User: The target is an iron-binding CDGSH-type zinc finger domain protein from a Dehalococcoidia bacterium: MRAARRADMADEMRIQVMNGGPYVVSGGVPLTEMAPVQTLNGENVDWHVLRELDESRDLYALCRCGRSNDKPYCDGSHATEPWAEAETADRRPMADRANRIEGPAGVMLDDESICIGAGFCGTKTTNAWDLINEEGDEAAERVTAMVARCPTGRLAMISAGGDSLEPAADPEIAVVPGGPLWVRGGVSVESADGAPWPGQSRRTLCRCGASNNKPFCDGAHSDIHFDER

The starting design is a nanobody: QLQLVETGGGLVKPGGSLRLSCVVSGFKRDIFGLAWVRQAPGKELEWVSDIIWFNGRTYYADSVKGRFTISTDNAKNTLYLQMSSLKPEDTAVYYCARERILGRGEYDYWGQGTQVTVSS

How does it sit on the target?

Model: The predictions give it no reliable position. Every structure and binding outcome here is computed, with nothing measured. Numbering runs sequentially along each chain, not by an antibody scheme.

User: Tighter or looser binding with arginine in place of Gly105, in the binder's CDR3?

Model: Tighter, as predicted, and this becomes the baseline. Arg105 rests against target Ser56 and hydrogen-bonds to its backbone, which may anchor the loop despite the like charge of target Arg57 nearby.

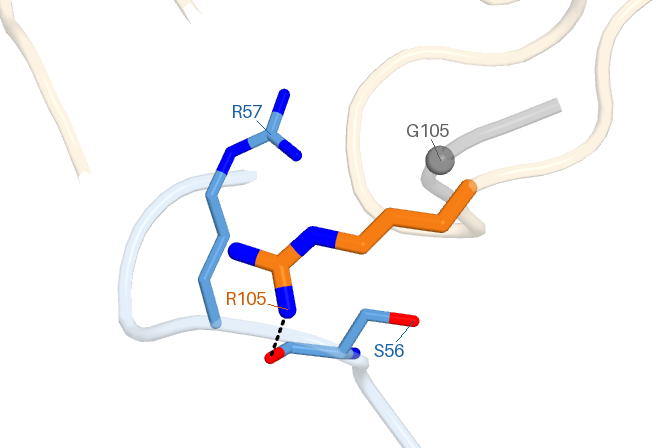
Arginine (orange) in place of Gly105 (gray), with target Ser56 and Arg57 in blue. The close-ups each come from a single predicted structure, whose polar contacts are dashed; the discussion ignores those that don't recur across predictions.

User: Gly103 in CDR3 hydrogen-bonds to target Ser56, backbone to backbone. With tryptophan in its place, is binding increased, decreased or unchanged?

Model: Greatly decreased in the prediction, with no settled pose. Such a close backbone approach probably leaves little room for a bulky ring.

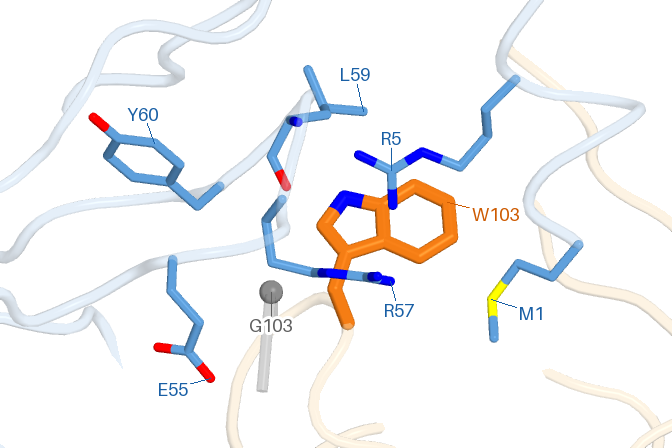
Tryptophan in place of Gly103, with target Glu55, Arg57, Leu59 and Tyr60.

User: Would tyrosine in place of binder Arg105, the partner of target Ser56, tighten or loosen the grip?

Model: Loosen it, by prediction. The placement becomes uncertain, perhaps because a rigid ring cannot reach the target backbone as arginine does.

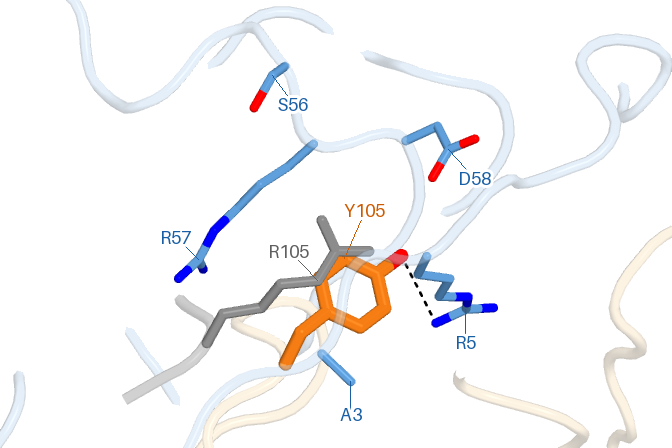
Tyrosine in place of Arg105, with target Ser56, Arg57 and Asp58.

User: Arg104 in CDR3 lies against target Tyr73. Would alanine in its place make binding worse or better?

Model: Worse, as modelled, and without a dependable pose. A methyl group is probably too short to cover the tyrosine ring.

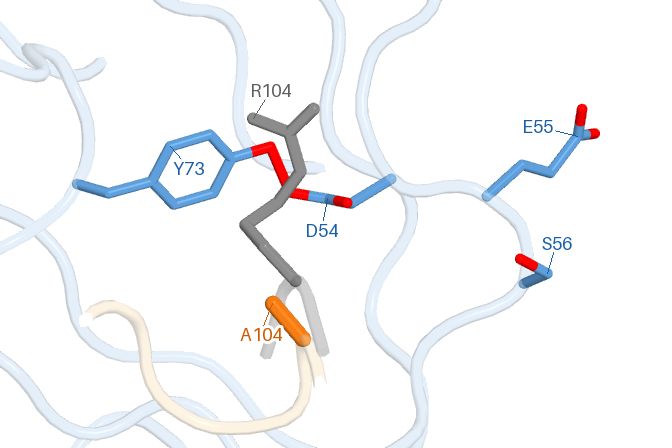
Alanine in place of Arg104, with target Asp54, Glu55, Ser56 and Tyr73.

User: Phe54 in CDR2 touches target Met18 and Val24. Is the variant with methionine in its place worth pursuing?

Model: Not for binding, which is predicted to be about the same, so Phe54 stays. Methionine meets the same residues, suggesting that either nonpolar side chain suits this patch.

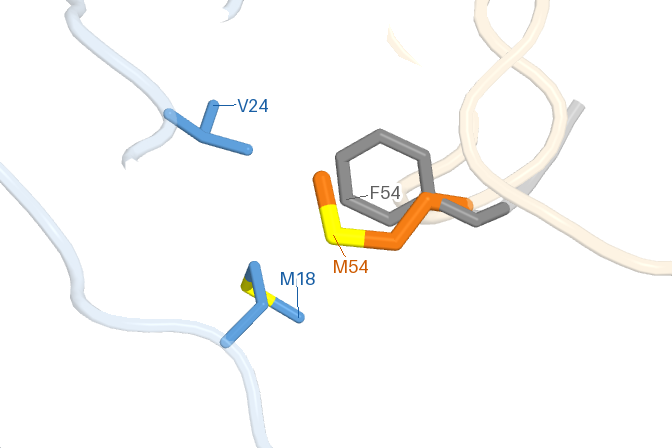
Methionine in place of Phe54, with target Met18 and Val24.

User: How does leucine in place of binder Arg105, which bonds to target Ser56, change affinity?

Model: It lowers predicted affinity sharply, leaving no clear docking position. Leucine's side chain cannot donate a hydrogen bond, which may account for the loss.

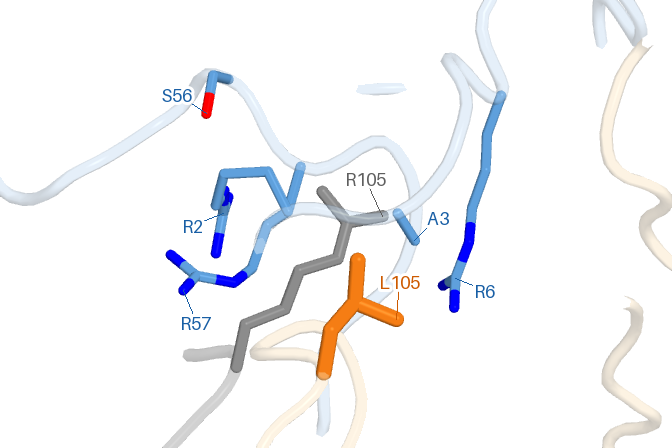
Leucine in place of Arg105, with target Arg2, Ala3, Arg6, Ser56 and Arg57.

User: Tighter or looser with tyrosine in place of binder Arg104, the neighbor of target Tyr73?

Model: Much looser, the predictions say, and the pose is unresolved. Aromatic rings can stack, but a ring apparently cannot stand in for arginine's reach or charge here.

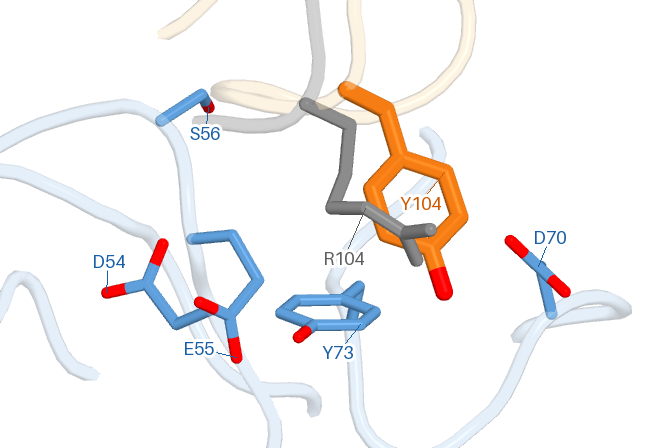
Tyrosine in place of Arg104, with target Asp54, Asp70 and Tyr73.

User: Ile101 in CDR3 nestles against target Asp70, Tyr73 and Asp75. How would you classify binding with phenylalanine in its place?

Model: Strongly decreased, as computed, with no trustworthy placement. The site may fit a compact, branched side chain better than a broad ring.

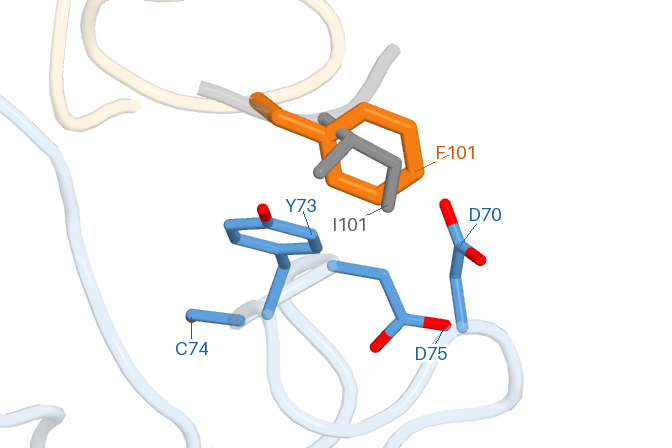
Phenylalanine in place of Ile101, with target Asp70, Tyr73, Cys74 and Asp75.

User: Would serine in place of binder Arg104, at the contact with target Tyr73, tighten or loosen the grip?

Model: Loosen it considerably, in the model, and no firm pose emerges. Like alanine and tyrosine, serine lacks the long, positively charged side chain this position seems to prefer.

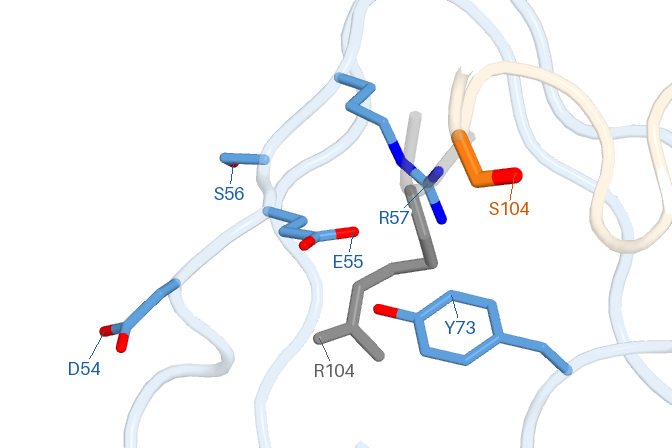
Serine in place of Arg104, with target Asp54, Glu55, Ser56 and Tyr73.

User: Ile31 in CDR1 leans on target Pro22. Would tryptophan in its place make this a worse binder or a better one?

Model: Far worse, by prediction. The nanobody loses its defined position, possibly because the large ring crowds a spot that isoleucine already fills.

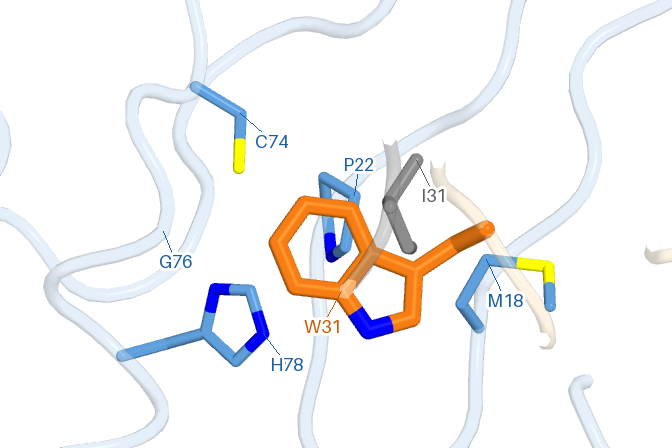
Tryptophan in place of Ile31, with target Met18, Pro22 and His78.

User: Asp50 in CDR2 forms a salt bridge with target Arg57. Is serine in its place worth pursuing?

Model: No, it is expected to bind far worse, and its placement is unreliable. The swap removes a negative charge that probably helps hold the target arginine.

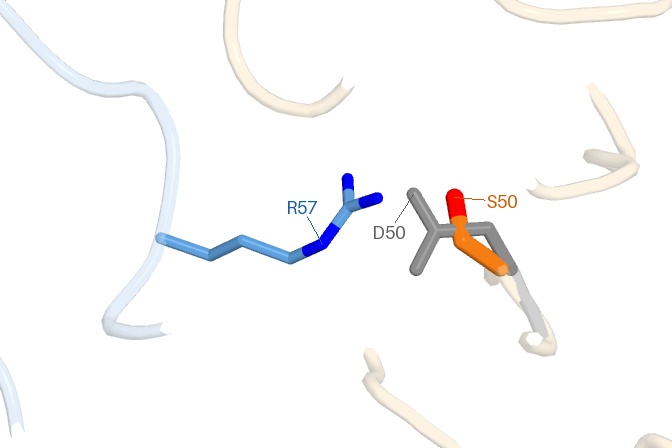
Serine in place of Asp50, laid onto the earlier design's pose, with target Arg57.

User: Arg29 in CDR1 has no consistent contact with the target. How does phenylalanine in its place change affinity?

Model: It raises predicted affinity greatly, so Phe29 joins Arg105 in the baseline. The ring settles on target Gly76 and on Ala79 in a helix, small residues that likely let it lie close. Binder Leu102 loses its contact with target Leu59, apparently an affordable cost.

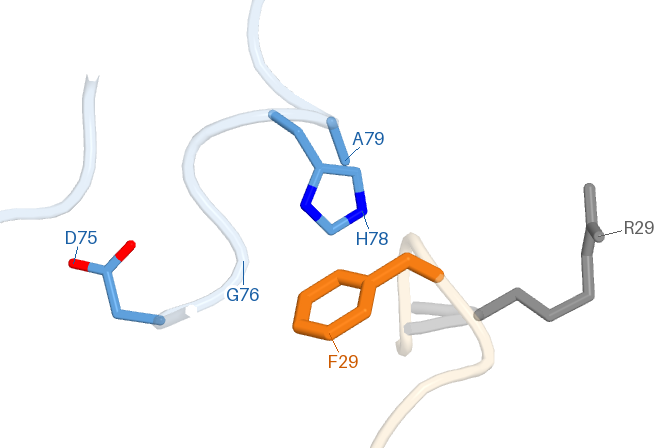
Phenylalanine in place of Arg29, with target Asp75, Gly76, His78 and Ala79.

User: On this baseline, binder Gly103 still hydrogen-bonds to target Ser56 through its backbone. Tighter or looser with tryptophan in its place now?

Model: Much looser again, as modelled, with no convincing pose. Phe29 does not appear to compensate for the likely crowding in CDR3.

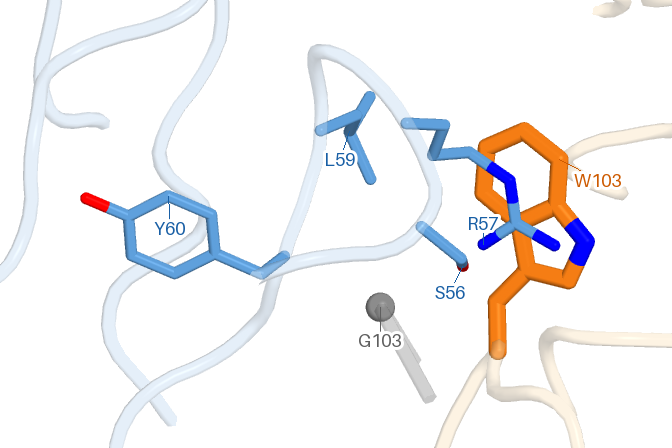
Tryptophan in place of Gly103, laid onto the earlier design's pose, with target Ser56, Arg57, Leu59 and Tyr60.

User: Arg100 in CDR3 makes a salt bridge with target Asp70. With leucine in its place, is binding increased, decreased or unchanged?

Model: Increased, in the prediction, and the swap enters the baseline. Leu100 touches target Asp75. Binder Arg104 takes over the salt bridge with target Asp70, while binder Ile101 loses contact with that aspartate. The gain may come from adding packing while a neighbor keeps the charge paired.

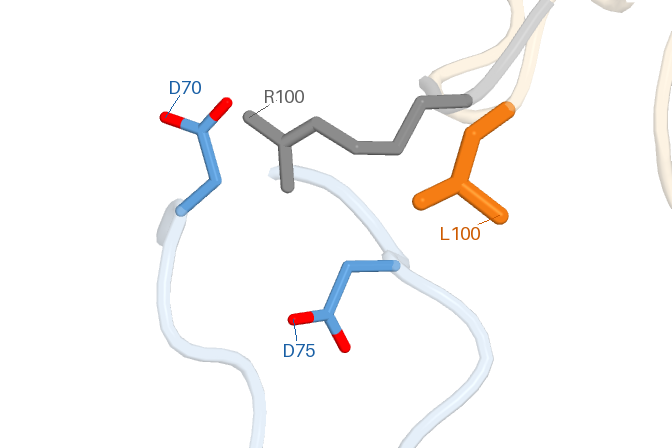
Leucine in place of Arg100, with target Asp70 and Asp75.

User: Binder Arg105 bonds to the backbone of target Ser56 and now presses against the like-charged target Arg57. Would aspartate in its place tighten or loosen the grip?

Model: Loosen it greatly, as computed, leaving the pose in doubt. An opposite charge looks attractive, but aspartate is short and cannot donate that hydrogen bond. Together with tyrosine and leucine, it suggests that arginine's reach and bonding outweigh the repulsion.

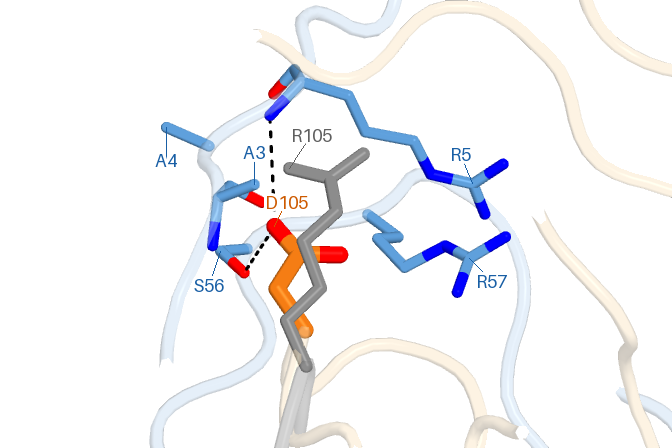
Aspartate in place of Arg105, with target Arg5, Ser56 and Arg57.

User: Which variant comes out best overall?

Model: The one carrying Phe29, Leu100 and Arg105: QLQLVETGGGLVKPGGSLRLSCVVSGFKFDIFGLAWVRQAPGKELEWVSDIIWFNGRTYYADSVKGRFTISTDNAKNTLYLQMSSLKPEDTAVYYCARELILGRREYDYWGQGTQVTVSS

It is predicted to bind far better than the start, with a confidently modelled interface.

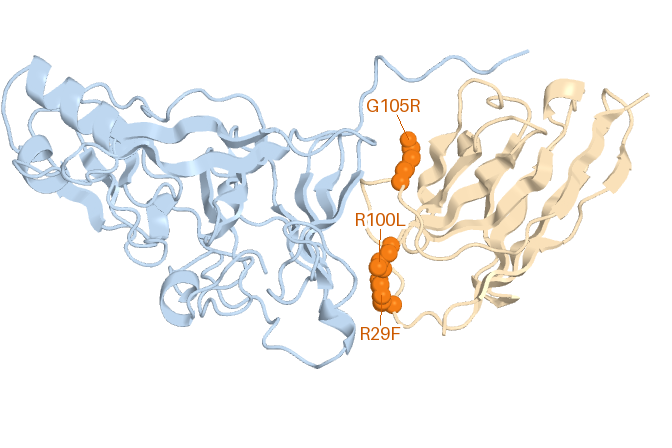
The whole final complex, with the target pale blue, the binder pale orange and side chains that differ from the start as orange spheres.

User: What does this target want from a binder?

Model: The predictions favor polar partners for the target's loops. Binder Asp50 and Glu99 form salt bridges with target Arg57, while binder Gly103 and Arg105 hydrogen-bond to target Ser56. Binder Arg104 pairs with target Asp70 and lies against target Tyr73. The binder's own Arg57 pairs with target Asp11 and Asp58, and binder Tyr59 also bonds to that Asp58, though no swap tests these two or Glu99.

They also favor well-fitted nonpolar side chains. Binder Phe29 covers target Gly76 and Ala79, and binder Leu100 and Ile101 meet target Asp75. On the target's strands, Met18, Pro22 and Val24 take binder Ile31 and Phe54, with methionine about as good at 54, while target Tyr60 and Ala61 take binder Leu102.

The predictions argue against large rings at binder positions 31, 101 and 103, against removing the charge at 50, and against giving up arginine at 104 or 105, even for an apparent charge match at 105.